Redesigning a minibinder for Leptospira CheW

The starting design is a 77-residue minibinder that lays its fourth helix across strands of its target, the chemotaxis protein CheW from an unclassified Leptospira. Every structure and every verdict on binding here comes from computation, not from measurement.

Target sequence: MSSDKEDNQYLIFLLEQEAFGLPILKIKEIIEHTEITRVPMMPKFIPGVINLRGNVVPVVDLNSRFYNIPTKINRKTCIIILESELEDSKIDVGVLVDIVNEVVEINEVEAAPTFGSTLKLEFVEGIGKIDDKFVVILNIDTVLDIRELTEWTEQEKALSTE

Starting design: RRISFEELVEVLREFGYELPENPKSEQADRILQALGPSKIRRIARRLGMSPEEFIREFKRALFIETIREIREKNERQ

This is the structural model for those sequences.
Amino acid sequence: MSSDKEDNQYLIFLLEQEAFGLPILKIKEIIEHTEITRVPMMPKFIPGVINLRGNVVPVVDLNSRFYNIPTKINRKTCIIILESELEDSKIDVGVLVDIVNEVVEINEVEAAPTFGSTLKLEFVEGIGKIDDKFVVILNIDTVLDIRELTEWTEQEKALSTE
Amino acid sequence: RRISFEELVEVLREFGYELPENPKSEQADRILQALGPSKIRRIARRLGMSPEEFIREFKRALFIETIREIREKNERQ
């Protein structure tokens, strides 16, 4: 009953040396960085798409989204593959991050304070405590800006009508 | 209940399945398919959980091991 602990495990990763967390239940897989194919007309924080086992997966660059600084690609760079739900369908989205660190249990996640944040509050699910440190837990659906990805898909559908 | 990666290795070996060296979370569905529903059911029963619980715990354990391996790789020069 109280042993549903899958809800309290988080992947800790870094963006510009700042620690962030995502629930591991939201993560399908993690892959090493691979070549991203640019897609014209996307915001800078969506550098393009990748080919994941034959499927086209859009990539969101969180450094660009949060800090307006593109991720510096190196051997430690990873893409976190997430499943997001949109209009009764599910899409995979890749999230480009600097380093993945570890999976931890976080039993206490509190609401984010409304002061002094460099992130928009809608991007924050809460604040987790690990030992004597705090980590921002992201709200994945708001961070990914699924609406822009959907608008791109909707444009393709409109062109095929009449 | 949760199972550790080491416990997972042991129970799979008990049922005649050897995990590949340095298994990755992306291989989870292929490994589960190779086991098949009958063996998954028997392993789950051995562990005192439902087949669905075993599948979830298998994926969780493999994911955590993948992250541990990535961290180790990143710490090497």

Along that helix, binder residues Phe63, Ile64, Ile67 and Ile70 cover a nonpolar patch formed by target Leu11, Ile24, Ile27, Ile30, Val100 and Val103. Binder Arg71 and Lys73 form salt bridges with target Glu102 and Glu32, respectively, and binder Arg2 reaches target Glu105 from a loop. Each mutant is made from, and compared with, the working design, meaning the best so far. Substitutions are always in the binder.

Is Arg76 to Gln a gain, a loss or neutral for binding?

Result: Neutral, as predicted by the modelling. Position 76 lies at the end of helix 4, where neither side chain keeps hold of the target.

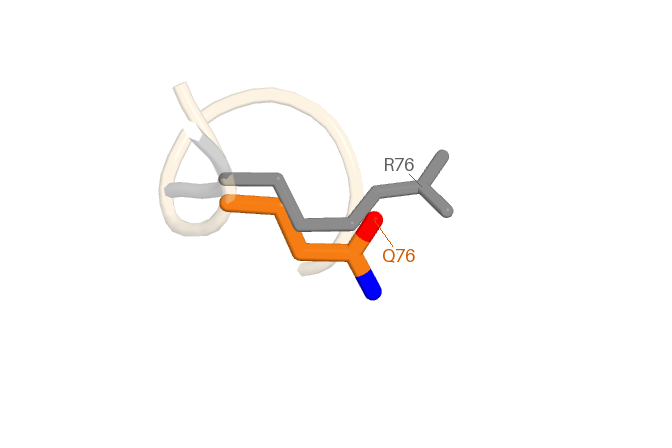
Arg76 to Gln, with the old side chain gray and the new orange; target residues, blue in close-ups, are too distant to appear. Each close-up shows one of several predicted models, with close polar atoms joined by dashes; some don't hold up in repeat predictions, and the text doesn't count them.

Is Arg76 to Lys better, worse or a tie?

Result: A predicted tie. Lysine also makes no lasting contact, so charge here seems to matter little. Arg76 stays.

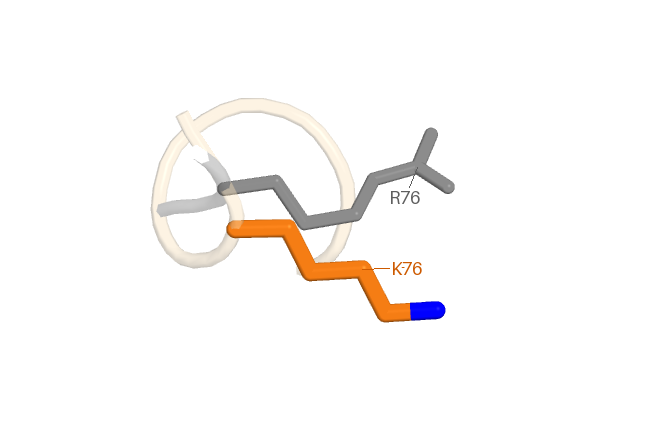
Arg76 to Lys, with no target residue near enough to draw.

How do Arg2 to Tyr, Phe63 to Trp, Ile70 to Met and Asn74 to Tyr together affect binding strength?

Result: Predicted strength falls sharply, and the binder cannot be reliably placed. The substitutions remove the salt bridge to target Glu105 and alter side chains that rested on the nonpolar patch and target Lys76. Tryptophan may be too bulky for the space Phe63 fills, but no single change can be blamed.

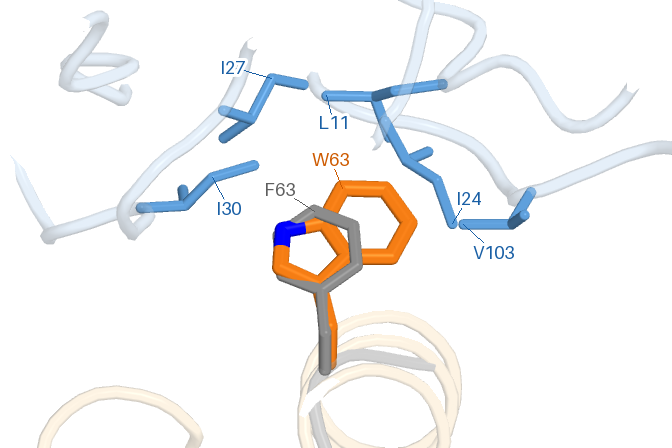
Phe63 to Trp, overlaid on the earlier pose, with target Leu11, Ile24, Ile27, Ile30 and Val103.

Does Lys73 to Tyr count as a gain, a loss or neutral?

Result: A large predicted loss, with no dependable binding position. Tyrosine cannot replace the salt bridge to target Glu32, which suggests that this charge pair helps anchor helix 4.

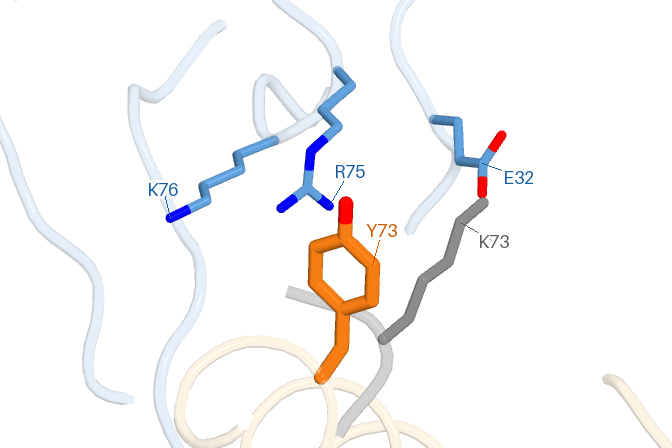
Lys73 to Tyr, overlaid on the earlier pose, with target Glu32, Arg75 and Lys76.

Better, worse or a tie: which describes Ser25 to Glu?

Result: Worse in the prediction. This helix 2 serine grazes target Glu29 and Ile30, while glutamate grazes target Lys28 and Glu29. Bringing another negative charge near Glu29 may be the cost.

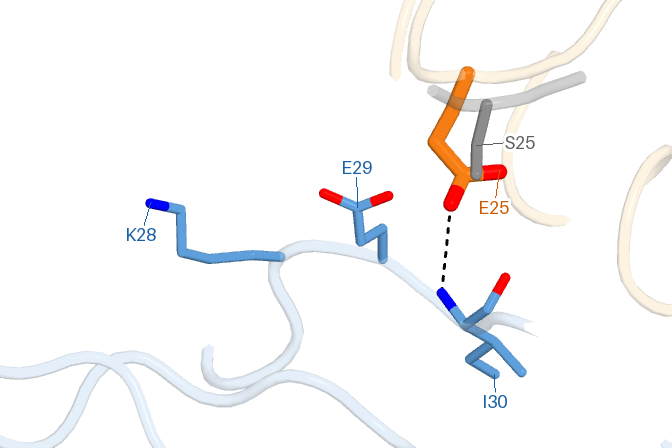
Ser25 to Glu, with target Lys28, Glu29 and Ile30.

What do Arg60 to Ala, Ile67 to Val, Arg71 to Tyr and Asn74 to Asp do to binding strength?

Result: Computed strength drops steeply, leaving no convincing complex. Helix 4 gives up the side chains that hydrogen-bond to target Gln9 and pair with Glu102. Valine also offers less surface where binder Ile67 met target Leu11, Ile30 and Val103. These effects cannot be separated.

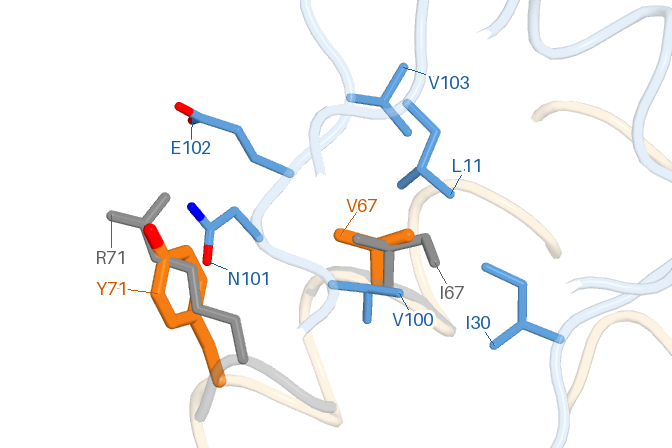
Ile67 to Val and Arg71 to Tyr, overlaid on the earlier pose, with target Leu11, Ile30 and Val100 through Val103.

Would you label Ile70 to Ala a gain, a loss or neutral?

Result: A large predicted loss, and the binder's placement becomes uncertain. Isoleucine rests against target Val100, and alanine's lone methyl group is probably too short to fill that space.

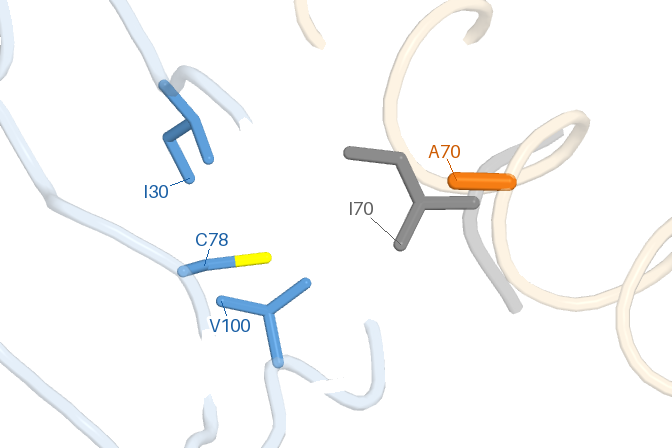
Ile70 to Ala, overlaid on the earlier pose, with target Ile30, Cys78 and Val100.

Does Lys73 to Pro come out better, worse or tied?

Result: Far worse in the model, with no trustworthy placement. Like tyrosine, proline cannot form the salt bridge to target Glu32. Lacking a backbone amide hydrogen, it may also distort helix 4.

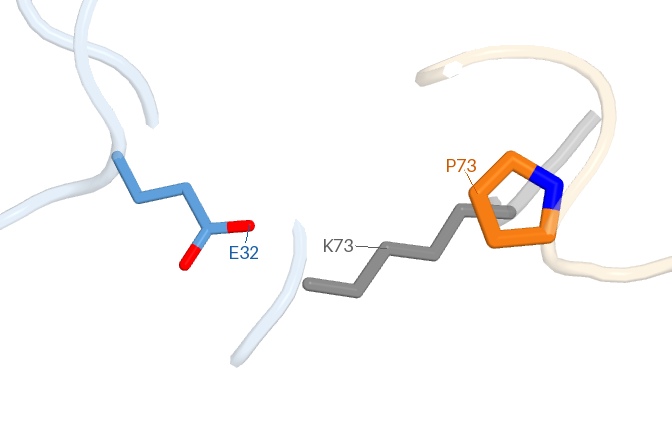
Lys73 to Pro, overlaid on the earlier pose, with target Glu32.

How does binding strength respond to Glu26 to Arg, Arg60 to Asn, Ile64 to Tyr and Arg71 to Gln?

Result: It is predicted to fall greatly, and no reliable arrangement emerges. Binder Glu26 sat near the like-charged target Glu29, so arginine looks helpful. Any benefit may be outweighed by replacing the arginines that hold target Gln9 and Glu102, or by crowding target Val103 with tyrosine.

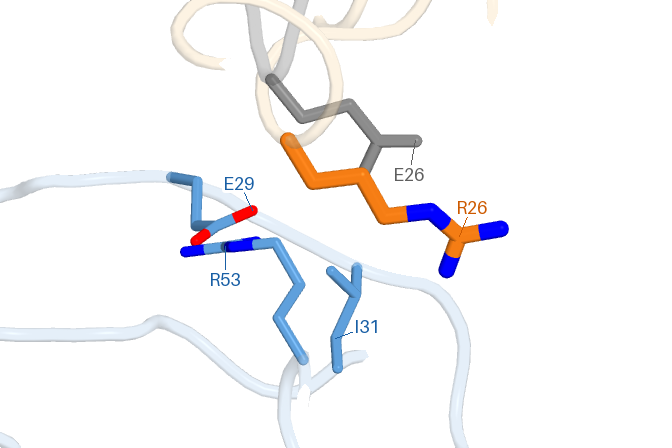
Glu26 to Arg, with target Glu29, Ile31 and Arg53.

Is Ile64 to Thr a gain, a loss or neutral?

Result: A large predicted gain. Isoleucine leaned on target Val103, whereas the smaller, more polar threonine only brushes it, and the binder shifts. Binder Ser25 gains a backbone hydrogen bond to target Arg53, binder Gln27 meets target Lys28 and Glu29, and binder Glu26 no longer sits close to that glutamate. Binder Arg2 lets go of target Asn8 and Gln9. The benefit probably comes from this reseating. The mutant becomes the working design.

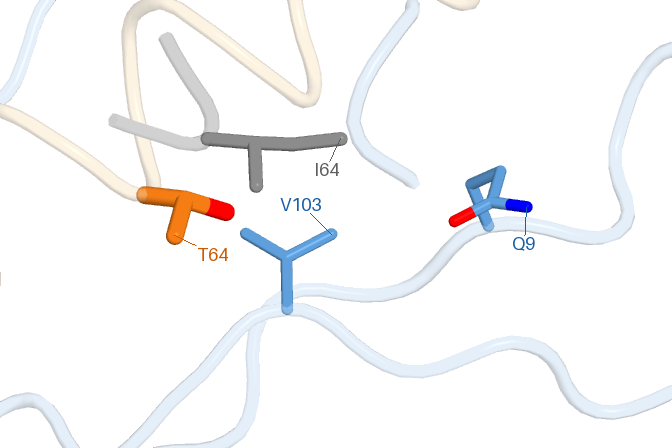
Ile64 to Thr, with target Gln9 and Val103.

Would you tag Arg30 to Glu as better, worse or a tie?

Result: Far worse by prediction. This helix 2 arginine lies near target Arg53, so reversing its charge looks attractive, yet glutamate finds no steady partner. The new contacts of binder Ser25 and Gln27 give way to others, from Ser25 and Glu26 to target Glu29 and from Ser25 to target Ile30. That rearrangement may be unfavorable, though it does not clearly explain so large a drop.

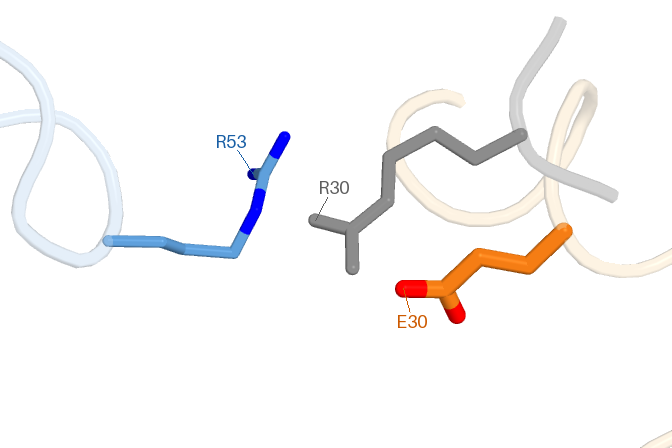
Arg30 to Glu, with target Arg53.

What is the impact on binding strength of Asp29 to Tyr, Arg30 to Ala, Gln33 to Arg and Ile55 to Gln?

Result: Predicted strength increases. Binder Asp29 only grazed target Lys28; tyrosine hydrogen-bonds to that residue's backbone and lies against target Glu29. Ala30 removes a positive charge near target Arg53, although the new Arg33 brings another and rests against it. Gln55 loses a light touch on target Leu25, and the Ser25 hydrogen bond and Gln27 packing disappear. Helix 2 may fit better overall, but the credit belongs to the group. All four substitutions enter the working design.

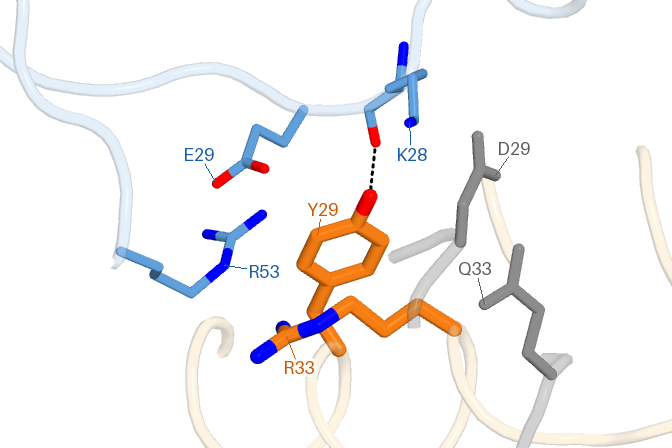
Asp29 to Tyr and Gln33 to Arg, with the old binder overlaid on the new pose beside target Lys28, Glu29 and Arg53.

Gain, loss or neutral: which fits Tyr29 to Leu?

Result: Neutral in the model. Leucine loses the hydrogen bond to target Lys28 but still lies against target Glu29, suggesting that packing matters more than that bond. Tyr29 stays.

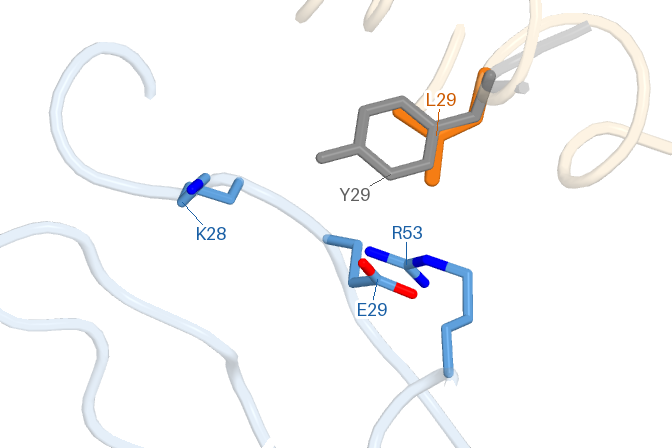
Tyr29 to Leu, with target Lys28, Glu29 and Arg53.

Is Ile70 to Leu better, worse or a tie?

Result: A computed tie. Ile70 now contacts target Glu32 and Cys78. Leucine keeps only the former, and binder Asn74 loses touch with target Arg75. Unlike alanine earlier, leucine seems to supply enough bulk. Ile70 is retained.

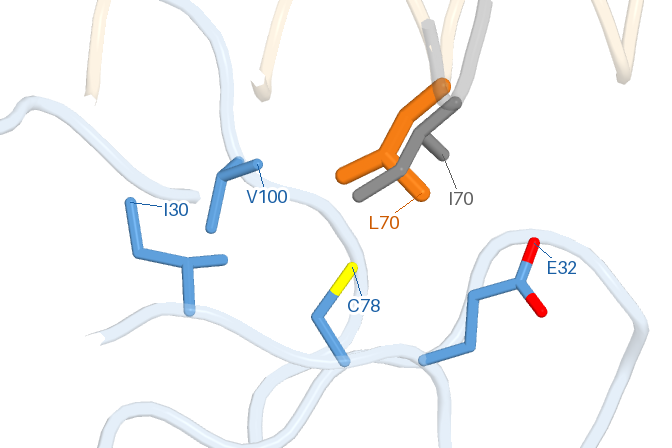
Ile70 to Leu, with target Ile30, Glu32, Cys78 and Val100.

How do Tyr29 to Ile, Glu53 to Pro, Glu57 to Ser and Lys73 to Glu affect binding strength?

Result: Modelled strength decreases. Ile29 only skims target Glu29, while Pro53 and Ser57 make no steady contact where the glutamates approached target Glu6 and Gln9. Glu73 replaces the salt bridge to target Glu32 with a like charge, a plausible cause given the other Lys73 mutants, though it is not isolated here.

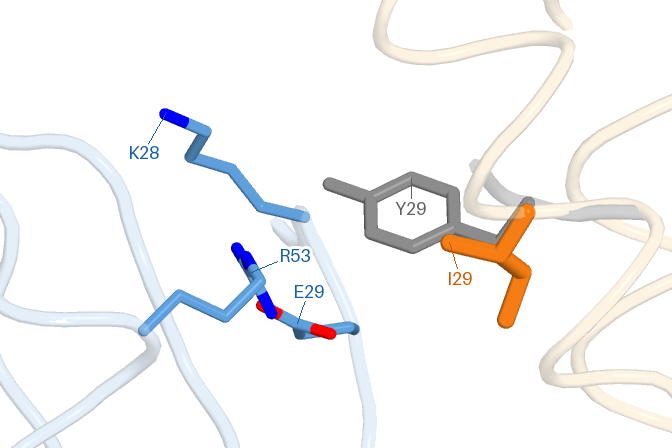
Tyr29 to Ile, with target Lys28, Glu29 and Arg53.

Does Lys39 to Glu count as a gain, a loss or neutral?

Result: Predicted to be neutral. Neither side chain at this helix 3 position engages the target, and Lys39 stays.

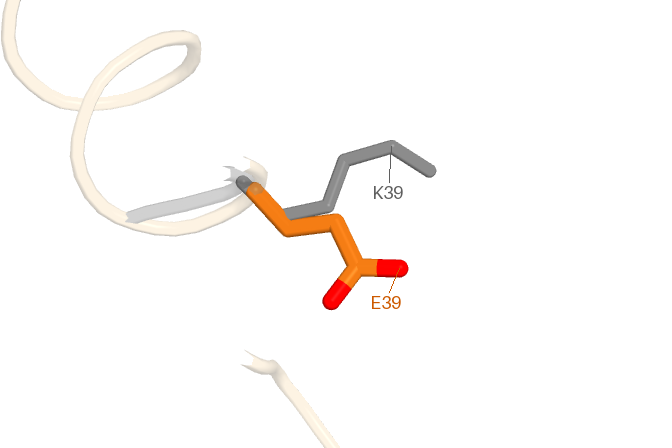
Lys39 to Glu, with no target residue near enough to draw.

Does Gln55 to Ile come out better, worse or tied?

Result: Better in the prediction. Glutamine had no steady partner, and the restored isoleucine lightly touches target Leu25, a suitably nonpolar neighbor. Binder Tyr29 moves its hydrogen bond from the backbone of target Lys28 to that of Ile30, and binder Arg33 gains a salt bridge with target Glu29. These indirect changes may contribute too. Ile55 joins the working design.

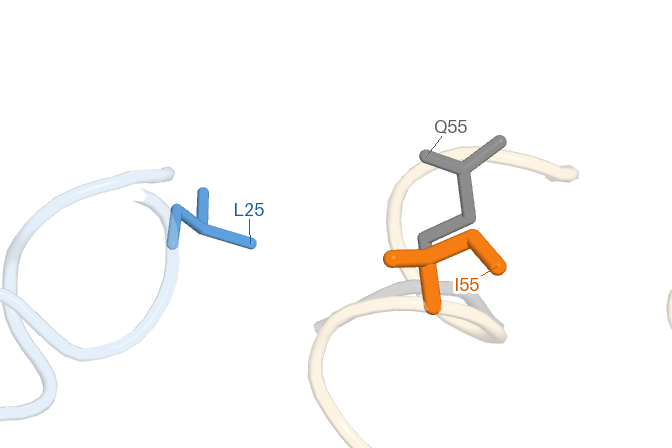
Gln55 to Ile, with target Leu25.

The best design overall is: RRISFEELVEVLREFGYELPENPKSEQAYAILRALGPSKIRRIARRLGMSPEEFIREFKRALFTETIREIREKNERQ

It carries Asp29 to Tyr, Arg30 to Ala, Gln33 to Arg and Ile64 to Thr. Its interface is confidently modelled, and it is predicted to bind far better than the start.

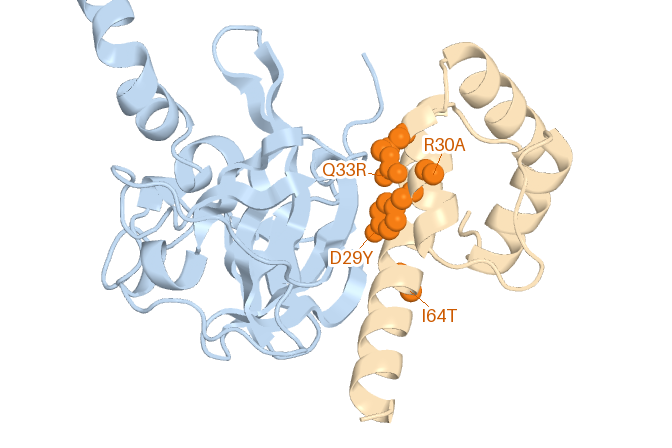
The final complex, with the target pale blue, the binder pale orange and side chains that differ from the start as orange spheres.

Against this target, the predictions favor a helix with substantial nonpolar side chains: binder Phe63 against target Ile24, Ile27 and Ile30, binder Ile67 along target Val100 through Glu102, and isoleucine or leucine at binder position 70. Beside them, position 64 does better with threonine than isoleucine, and position 55 with isoleucine than glutamine.

Around that core, they favor positive side chains facing the target's glutamates, most clearly binder Lys73 with Glu32, joined in the model by Arg2 with Glu105 and Arg33 with Glu29. On helix 2, tyrosine or leucine at position 29 provides packing. They argue against shrinking Ile70 to alanine, replacing Lys73, placing glutamate at binder position 25 or 30, or changing several of helix 4's contact residues at once.